The target is an ABM domain-containing protein.

Target sequence: MKAKVAVFGSLRFPPDNTEKVLPHLNALVRSTHENDGCIAYDVAEDPFDKGLIRFSELWPNRESLNDHLSAPHIKPWREQAKKYGLSERVFNSCDLLSDSVAV

Starting antibody Fv, numbered sequentially along each chain: VH: QVQLVQSGAEVKKPGASVKVSCKAFGYISTDLPMHWVRQAPGQGLEWVGWIFPEDGYTNYAQKFQGRVTMTRDTSISTAYMELSRLRSDDTAVYYCARPDDKIYLIDIWGQGTMVTVSS VL: DIQMTQSPSSVSASVGDRVTIACRASESIIYDLNWYQQRPGKAPQLLIYAATDLFSGVPSRFSGSGSGTDFTLTINSLQPEDFATYYCQQDDVLPLTFGGGTKLEIK

In silico complex, binder last:
Amino acid sequence: MKAKVAVFGSLRFPPDNTEKVLPHLNALVRSTHENDGCIAYDVAEDPFDKGLIRFSELWPNRESLNDHLSAPHIKPWREQAKKYGLSERVFNSCDLLSDSVAV
Amino acid sequence: QVQLVQSGAEVKKPGASVKVSCKAFGYISTDLPMHWVRQAPGQGLEWVGWIFPEDGYTNYAQKFQGRVTMTRDTSISTAYMELSRLRSDDTAVYYCARPDDKIYLIDIWGQGTMVTVSS
Amino acid sequence: DIQMTQSPSSVSASVGDRVTIACRASESIIYDLNWYQQRPGKAPQLLIYAATDLFSGVPSRFSGSGSGTDFTLTINSLQPEDFATYYCQQDDVLPLTFGGGTKLEIK
């Protein structure tokens, strides 16, 4: 399936809480791959900004992305993110004009 | 069929503390938080904070940080909110509330506890 | 903190009318918007969650729409029991924040 939507995002947690968040974040990533039809859903800690978690996502269409954002498995994740001090959520999406090409 | 029953109304002087209790009846999941929300007379709703009964973990709105302490006693299914160094603008109805197990959103509220702070 | 702005602050309407209430978030909250109804002297009750989903037992004359920053609660064919104050609330990030409320009065 070809990607039509790209998403770039970040979440901010207190640095002391990142270890507590990671198991819940892993569960989110697994459930997203299993249930939501993403083409890519990559999550990593920022190596230079402790507490910042970065997201890179590819989706086949806006409908799949929107269904993901309202999916029931998202709610348990969002409760845990809030519990451990989620303070900033910055996500942007773009429509892709062409297929991705390796560089 | 969960019900939340709160302690009775309190009248306090500025500088005092108040401790409000919230007892849960019926099935209560310990991995979901108990919220505290207040409402000044004639005003809107304001989130004070929450406590997770399972591990006692808390988060407080910044304006209450340092003055509020939330605790729980899981053996009697009771949550507590203590607010110290009371001011007249702390006069409000204080609600406890819990999320629905399926949607994780506040759906069950206590009856409210009026706390009046006056000289 | 995410500020939630409701408009109007009050509205007078007749039984059978269609009423709309607006809620704006100061930052995108995607779909993390809930609507509560509060009758005088009572605790709030959940009406709508995830911007558009009706909570169990809520009449179908209530509907929610919107995403991102702009949201609307609509009551079609207003009934006498709908006389109450309505609050929007975001649950995207802490602290949870509510709109200032809209008091619905029956003419």
């Amino acid at each position: 399936m070809k990607a039509k939507v790209a998403v770039f995002g970040s979440l901010r947690f207190p640095p002391d809480n990142t270890e507590k968040v990671l198991p819940h974040l892993n569960a989110l990533v697994r459930s997203t791959h299993e249930n939501d039809g993403c083409i890519a859903y990559d999550v990593a800690e920022d190596p230079f900004d402790k507490g910042l978690i970065r997201f890179s996502e590819l989706w086949p269409n806006r409908e799949s992305l929107n269904d993901h954002l309202s999916a029931p498995h998202i709610k348990p994740w969002r409760e845990q993110a809030k519990k451990y001090g989620l303070s900033e959520r910055v996500f942007n999406s773009c429509d892709l004009l062409s297929d991705s090409v390796a560089v | 069929q969960v019900q939340l029953v709160q302690s009775g109304a309190e009248v306090k002087k500025p500088g005092a503390s108040v401790k409000v209790s919230c007892k849960a009846f019926g099935y209560i999941s310990t991995d979901l938080p108990m919220h505290w929300v207040r409402q000044a007379p004639g005003q809107g709703l304001e989130w004070v904070g929450w406590i997770f009964p399972e591990d006692g973990y808390t988060n407080y709105a910044q304006k209450f940080q340092g003055r509020v302490t939330m605790t729980r006693d899981t053996s009697i299914s009771t949550a507590y909110m203590e607010l110290s160094r009371l001011r007249s603008d702390d006069t409000a109805v204080y609600y406890c509330a819990r999320p629905d197990d399926k949607i994780y959103l506040i759906d069950i509220w206590g009856q409210g506890t009026m706390v009046t702070v006056s000289s | 903190d995410i500020q939630m702005t409701q408009s109007p602050s009050s509205v007078s309407a007749s039984v059978g009318d269609r009423v709309t209430i607006a809620c704006r978030a100061s930052e995108s909250i995607i779909y993390d918007l809930n609507w509560y109804q509060q009758r005088p002297g009572k605790a709030p009750q959940l009406l709508i969650y995830a911007a558009t989903d009706l909570f169990s037992g809520v009449p179908s004359r209530f509907s929610g729409s919107g995403s991102g920053t702009d949201f609307t609660l609509t009551i079609n064919s207003l009934q006498p029991e709908d006389f109450a104050t309505y609050y929007c609330q975001q649950d995207d990030v802490l602290p949870l924040t509510f709109g200032g409320g809209t008091k619905l009065e029956i003419k």

All structures and outcomes here are computed rather than measured, with each effect drawn from comparing predicted interfaces.

## Trial 1

Heavy-chain Tyr104, lying against the target's Lys75, Pro76 and Glu79, changes to Phe. Light-chain Asp92, salt-bridged to target Arg89, changes to Leu. Is this variant predicted to bind less or more avidly than the starting design?

More avidly, and it becomes the incumbent, the design on which further substitutions are made. Phe104 keeps the Pro76 contact, Leu92 settles against target Arg78, and light-chain Tyr31 reaches target Ser70. Nonpolar packing may outweigh the lost salt bridge, though neither substitution can be credited separately.

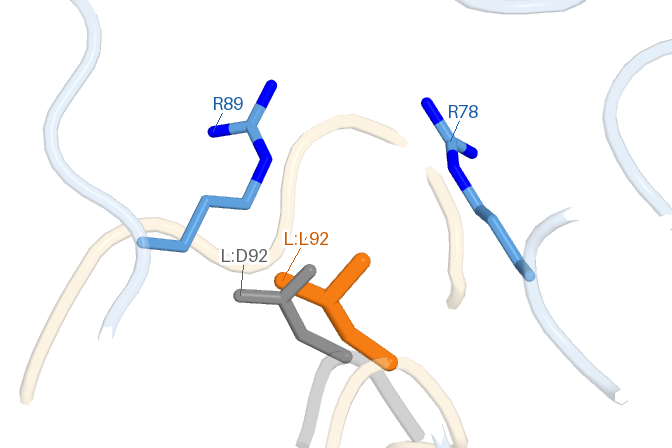
Light-chain Asp92 to Leu, with the old side chain gray, the new one orange, and target Arg78 and Arg89 blue. In every panel, a dashed line is a polar contact in that particular model; some don't hold up in repeat predictions, and the text doesn't count them.

## Trial 2

Light-chain Leu94 rests on target Lys82. Does Leu94 to Ile favour predicted binding or disfavour it?

It disfavours it, so Leu94 stays. Ile only grazes target Lys82, Gly85 and Leu86, and heavy-chain Trp50 loses target Lys83. Branching closer to the backbone probably makes Ile a poorer fit despite its similar hydrophobicity.

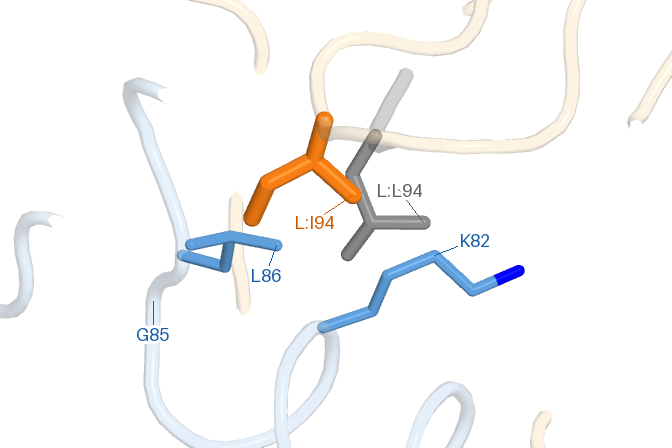
Light-chain Leu94 to Ile, with target Lys82, Gly85 and Leu86.

## Trial 3

Heavy-chain Leu105 has no consistent contact with the target. Would the Leu105 to Tyr variant be expected to bind less well than the incumbent?

No, it is predicted to bind better and is carried forward. Tyr105 lies against target Lys75, and light-chain Asp91 gains a salt bridge to target Lys82. The longer aromatic side chain seems to span a gap that Leu cannot.

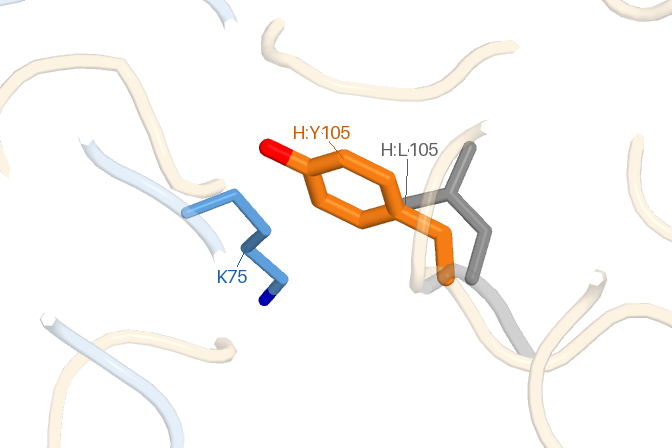
Heavy-chain Leu105 to Tyr, with target Lys75.

## Trial 4

This trial combines heavy-chain Asp55 to Glu, heavy-chain Tyr105 to Lys and light-chain Ile30 to Trp. On the target, Asp55 pairs with Lys83, Tyr105 touches Lys75, and Ile30 meets Leu69 and Arg89. Is the variant modelled as a stronger or weaker binder?

Far weaker, and it is discarded. The antibody docks differently: Glu55 lacks the salt bridge, Lys105 sits near the like-charged target Lys82, and Trp30 adds an Arg78 contact and a hydrogen bond to Leu69's backbone. Poorer charge pairing may outweigh those additions.

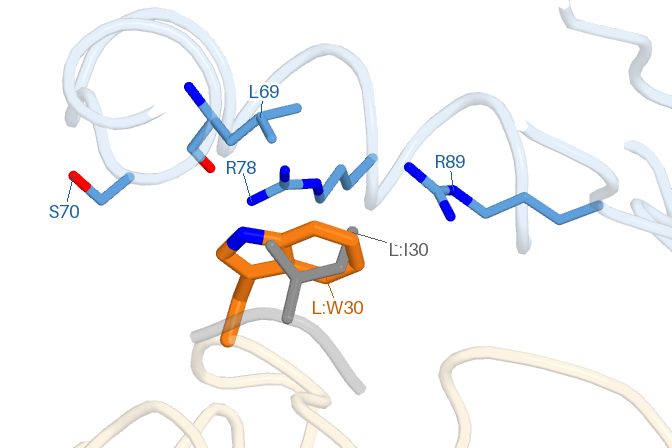
Light-chain Ile30 to Trp, with target Leu69, Ser70, Arg78 and Arg89.

## Trial 5

Heavy-chain Phe52 presses against target Lys83. Is the Phe52 to Ser variant predicted to hold on as well as the incumbent?

No, far less well, so Phe52 remains. Ser makes no lasting contact, the antibody shifts, and heavy-chain Asn59 loses its hydrogen bond to Lys83's backbone. The ring likely steadies the interface by supporting the lysine's hydrocarbon stem.

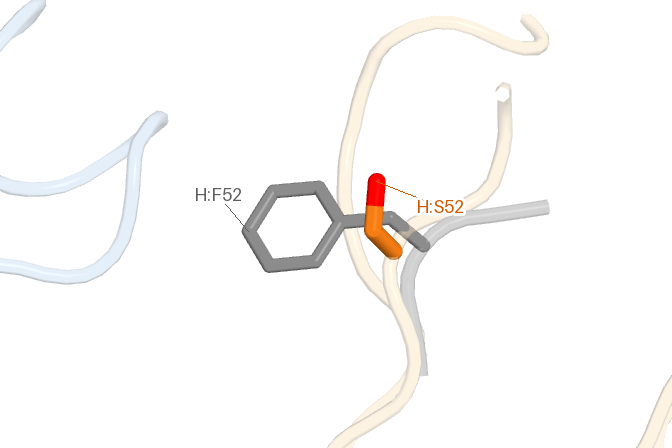
Heavy-chain Phe52 to Ser, with the old binder laid onto the new pose and no target residue near enough to draw.

## Trial 6

Heavy-chain Phe104 touches target Lys75 and Pro76, and light-chain Leu94 touches target Lys82. Would Phe104 to Glu with Leu94 to Gln strengthen the predicted grip?

No, the pair weakens it greatly and is dropped. Gln94 hydrogen-bonds to the target backbone at Lys82 and Leu86, but the antibody shifts and Glu104 lies near target Glu79. Repulsion between these acids plausibly contributes.

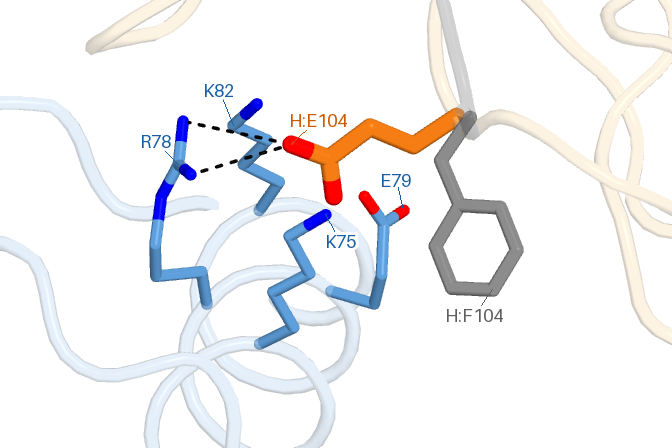
Heavy-chain Phe104 to Glu, with target Lys75, Arg78, Glu79 and Lys82 and the old binder laid onto the new pose.

## Trial 7

Heavy-chain Tyr57 hydrogen-bonds to target Asn17 and touches Lys83 and Tyr84. Heavy-chain Asn59 bonds to Lys83's backbone, and heavy-chain Tyr105 rests on Lys75. With Tyr57 to Glu, Asn59 to Asp and Tyr105 to Trp, is predicted binding less or more avid?

Less avid, and the incumbent stands. Trp105 adds target Pro72, but Glu57 keeps only Lys83 and Asp59 disengages. Losing two hydrogen bonds and some ring packing may cost more than Trp offers.

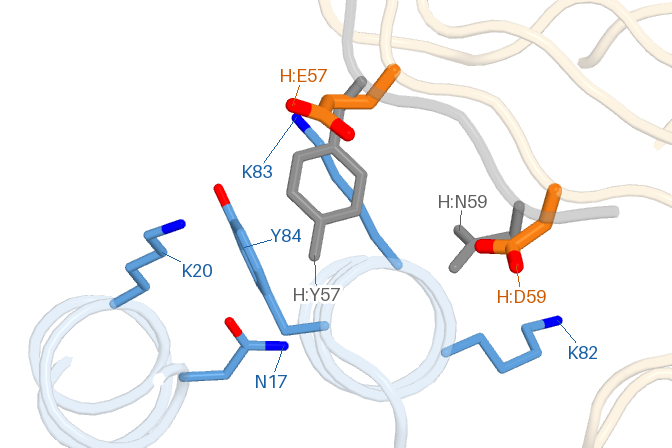
Heavy-chain Tyr57 to Glu and Asn59 to Asp, with target Asn17, Lys20, Lys82, Lys83 and Tyr84.

## Trial 8

Heavy-chain Tyr105 leans on target Lys75. Does Tyr105 to Gln favour or disfavour computed binding?

It disfavours it, and Tyr is kept. Gln merely brushes Lys75, while light-chain Tyr31 loses target Leu69 and Ser70. Since Leu also trails Tyr here, a broad ring appears to support the lysine better than either smaller side chain.

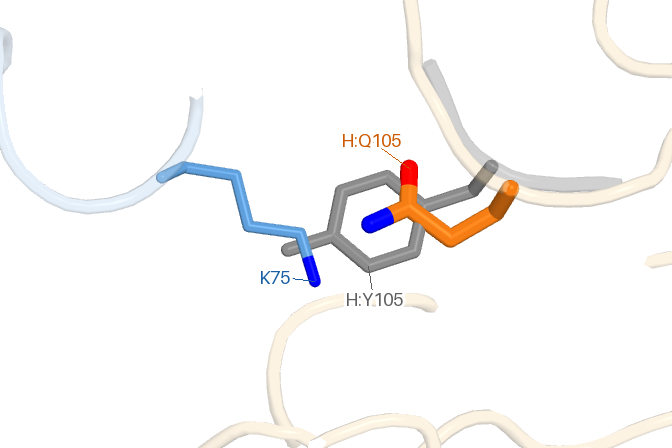
Heavy-chain Tyr105 to Gln, with target Lys75 and the old binder laid onto the new pose.

## Trial 9

Light-chain Leu94 sits against the positively charged target Lys82. Would the Leu94 to Glu variant be expected to bind less well?

Yes, far less well, so it is set aside. Glu hardly reaches Lys82 and forms no salt bridge, while heavy-chain Tyr57 loses target Asn17 and Tyr84. This position apparently needs well-fitted nonpolar packing more than an opposite charge.

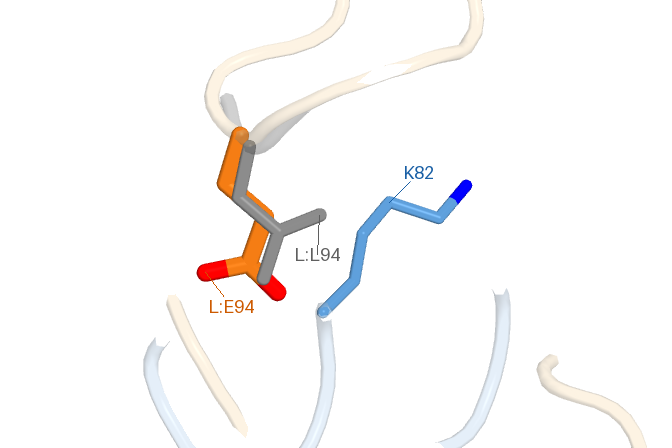
Light-chain Leu94 to Glu, with target Lys82.

## Trial 10

Heavy-chain Phe104 contacts target Lys75 and Pro76, while light-chain Leu96 just skims target Lys82. Do Phe104 to Tyr and Leu96 to Phe give a stronger or weaker predicted binder?

Weaker, and neither is kept. Tyr104 trades Pro76 for target Glu79, and Phe96 packs against Lys82. Heavy-chain Asn59 loses its hydrogen bond, and light-chain Ile30 and Tyr31 leave target Leu69. The added bulk may unsettle contacts elsewhere.

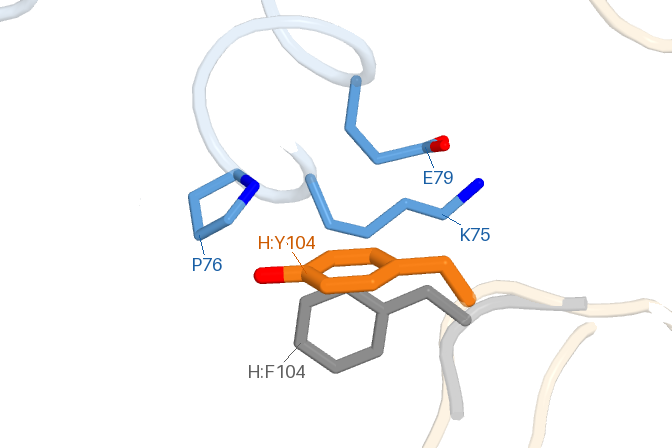
Heavy-chain Phe104 to Tyr, with target Lys75, Pro76 and Glu79 and the old binder laid onto the new pose.

## Trial 11

Heavy-chain Asp55 forms a salt bridge with target Lys83. With Asp55 to Glu alone, does the modelled antibody hold on as well as before?

No, it holds on less well, and Asp stays. The antibody adopts another orientation, with Glu55 only glancing off target Asn17 and Lys20. Because the charge is unchanged, the bridge probably depends on Asp's shorter reach.

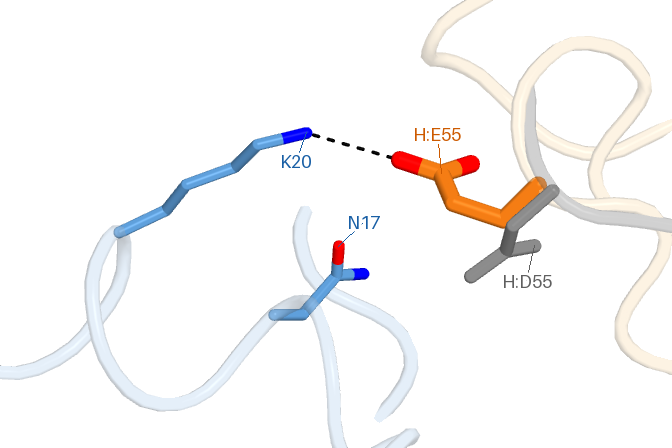
Heavy-chain Asp55 to Glu, with target Asn17 and Lys20 and the old binder laid onto the new pose.

## Trial 12

Heavy-chain Tyr57 engages target Asn17, Lys83 and Tyr84. Light-chain Tyr31 covers target Leu69 and Ser70, and light-chain Val93 grazes Lys82. Would Tyr57 to Trp, Tyr31 to Trp and Val93 to Ile tighten the predicted grip?

No, they weaken it sharply and are discarded. In a different docking arrangement, Trp57 meets target Phe13, Pro14, Pro15 and Ser87; Trp31 meets Ser70, Ala71, Ile74 and Lys75; and Ile93 meets Arg89. The three larger side chains may not all fit the original arrangement.

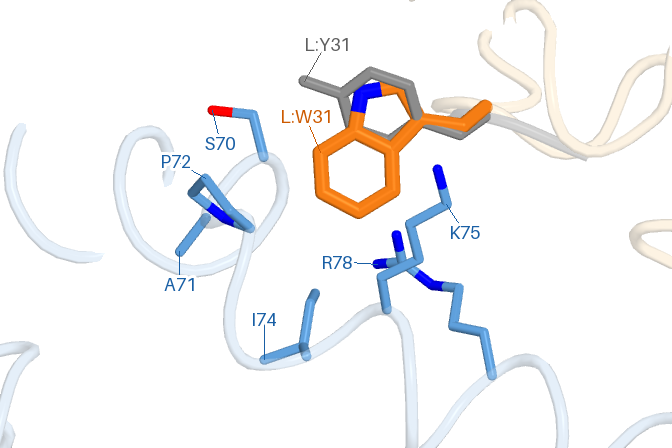
Light-chain Tyr31 to Trp, with target Ser70, Ala71, Pro72, Ile74, Lys75 and Arg78 and the old binder laid onto the new pose.

## Trial 13

Heavy-chain Asp31 has no regular target partner, while heavy-chain Phe104 touches target Lys75 and Pro76. With Asp31 to Thr and Phe104 to Lys, is binding expected to be less or more avid?

Much less avid, so the incumbent remains. Thr31 stays unengaged, and Lys104 lies against target Lys75 and Glu79. Light-chain Asp91 loses a salt bridge to Lys75, suggesting that the new charge disturbs nearby pairing.

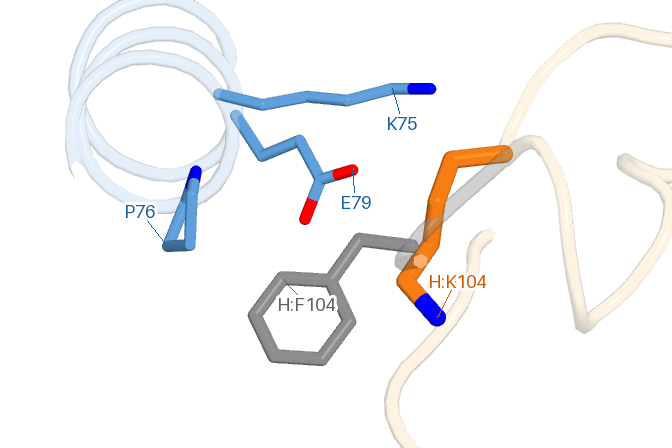
Heavy-chain Phe104 to Lys, with target Lys75, Pro76 and Glu79.

## Trial 14

Heavy-chain Trp50 spans target Lys82 and Lys83, and heavy-chain Phe104 spans Lys75 and Pro76. Does Trp50 to Tyr with Phe104 to Tyr favour or disfavour modelled binding?

It strongly disfavours it, and both are dropped. Tyr50 hydrogen-bonds to the backbone of Lys82 and Lys83, while Tyr104 adds target Glu79. Those bonds may be poor compensation for Trp's wide face, although Tyr104 could share the blame.

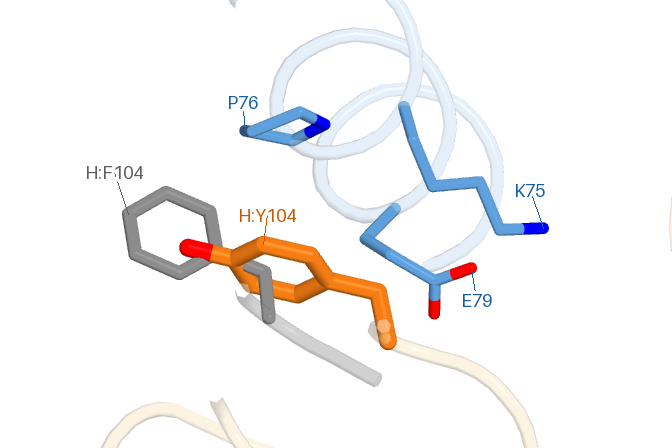
Heavy-chain Phe104 to Tyr, with target Lys75, Pro76 and Glu79.

## Trial 15

Heavy-chain Ile103 brushes target Lys75, light-chain Asp53 has no stable target contact, and light-chain Val93 skims target Lys82. Would a variant with Ile103 to Thr, Asp53 to Lys and Val93 to Met be predicted to bind less well?

No, it is predicted to bind better and becomes the incumbent. Thr103 still only brushes Lys75, but Lys53 hydrogen-bonds to target Ser70's backbone and Met93 lies across target Leu86 and Ser87. Light-chain Leu92 also gains target Arg89. The longer side chains plausibly widen the interface, though their separate effects are unknown.

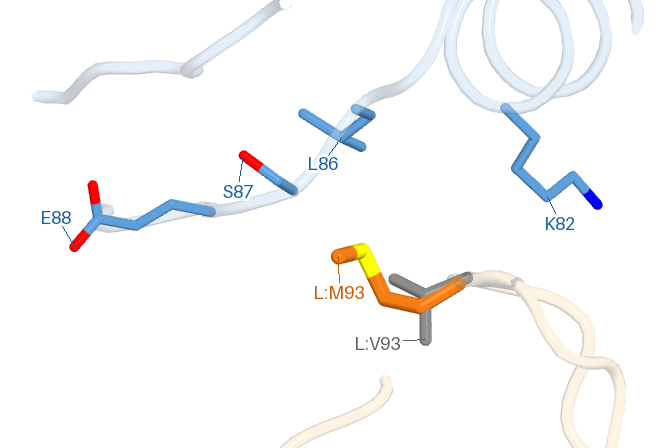
Light-chain Val93 to Met, with target Lys82, Leu86, Ser87 and Glu88.

## Trial 16

Light-chain Leu92 now touches target Arg78 and Arg89, and light-chain Leu94 touches Lys82. Do Leu92 to Asp and Leu94 to Glu make a stronger or weaker computed binder?

Far weaker, so both leucines stay. Asp92 restores the Arg89 salt bridge and Glu94 contacts Lys82, but heavy-chain Trp50, Tyr57 and Asn59 lose contacts at target Lys83 and Tyr84. Glu94 is very damaging alone and could account for much of this.

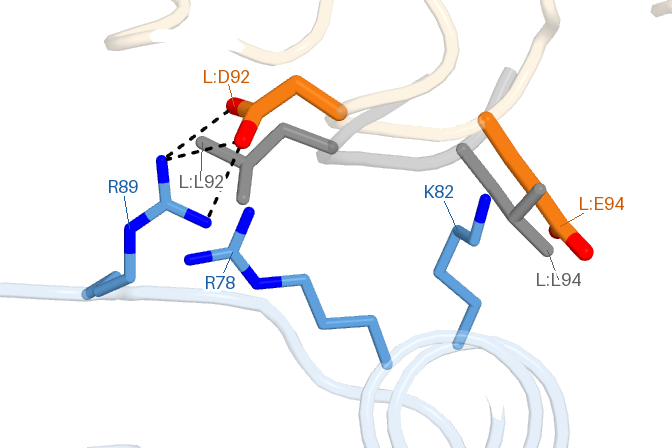
Light-chain Leu92 to Asp and Leu94 to Glu, with target Arg78, Lys82 and Arg89.

## Trial 17

Heavy-chain Asp101 makes no sustained contact with the target. Is the Asp101 to Glu variant expected to hold on as well as before?

Yes, about as well, and the incumbent is retained. Glu101 also finds no partner, which probably explains why its extra length matters little.

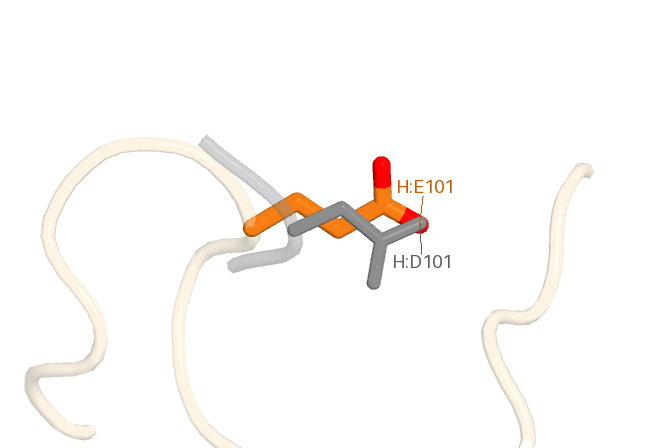
Heavy-chain Asp101 to Glu, with no target residue near enough to draw.

## What the target wants

The best design comes from trial 15 and is predicted, with a confidently modelled interface, to bind far better than the start. It carries heavy-chain Ile103 to Thr, Tyr104 to Phe and Leu105 to Tyr, plus light-chain Asp53 to Lys, Asp92 to Leu and Val93 to Met.

Final sequence: VH: QVQLVQSGAEVKKPGASVKVSCKAFGYISTDLPMHWVRQAPGQGLEWVGWIFPEDGYTNYAQKFQGRVTMTRDTSISTAYMELSRLRSDDTAVYYCARPDDKTFYIDIWGQGTMVTVSS VL: DIQMTQSPSSVSASVGDRVTIACRASESIIYDLNWYQQRPGKAPQLLIYAATKLFSGVPSRFSGSGSGTDFTLTINSLQPEDFATYYCQQDLMLPLTFGGGTKLEIK

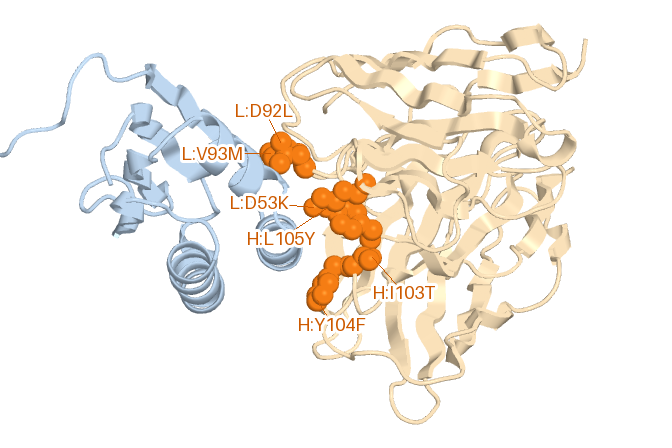
The final complex, with the target pale blue, the binder pale orange and the side chains that differ from the start as orange spheres.

The predictions favour surrounding the target's lysines and arginines with rings and nonpolar side chains, supported by a few precisely placed acids. Around target Lys83, that means heavy-chain aromatics Trp50, Phe52 and Tyr57, the short acid Asp55 and the hydrogen-bonding Asn59. Target Lys75 and Pro76 suit the rings of heavy-chain Phe104 and Tyr105.

On the light chain, they favour Leu94 against target Lys82 and Leu92 against Arg78 and Arg89. Light-chain Asp32 and Asp91 supply salt bridges, while Ile30 and Tyr31 cover target Leu69. Light-chain Lys53 and Met93 extend the contact area, although their benefit is seen only together with heavy-chain Thr103.

The clearest changes to avoid, each tested alone, are Ser at heavy-chain 52, Glu at 55 and Gln at 105, and Ile or Glu at light-chain 94. Combined substitutions also caution against charge at heavy-chain 104 and against enlarging several contact residues at once. In these predictions, neither a conservative substitution nor an acid placed beside a lysine is automatically safe.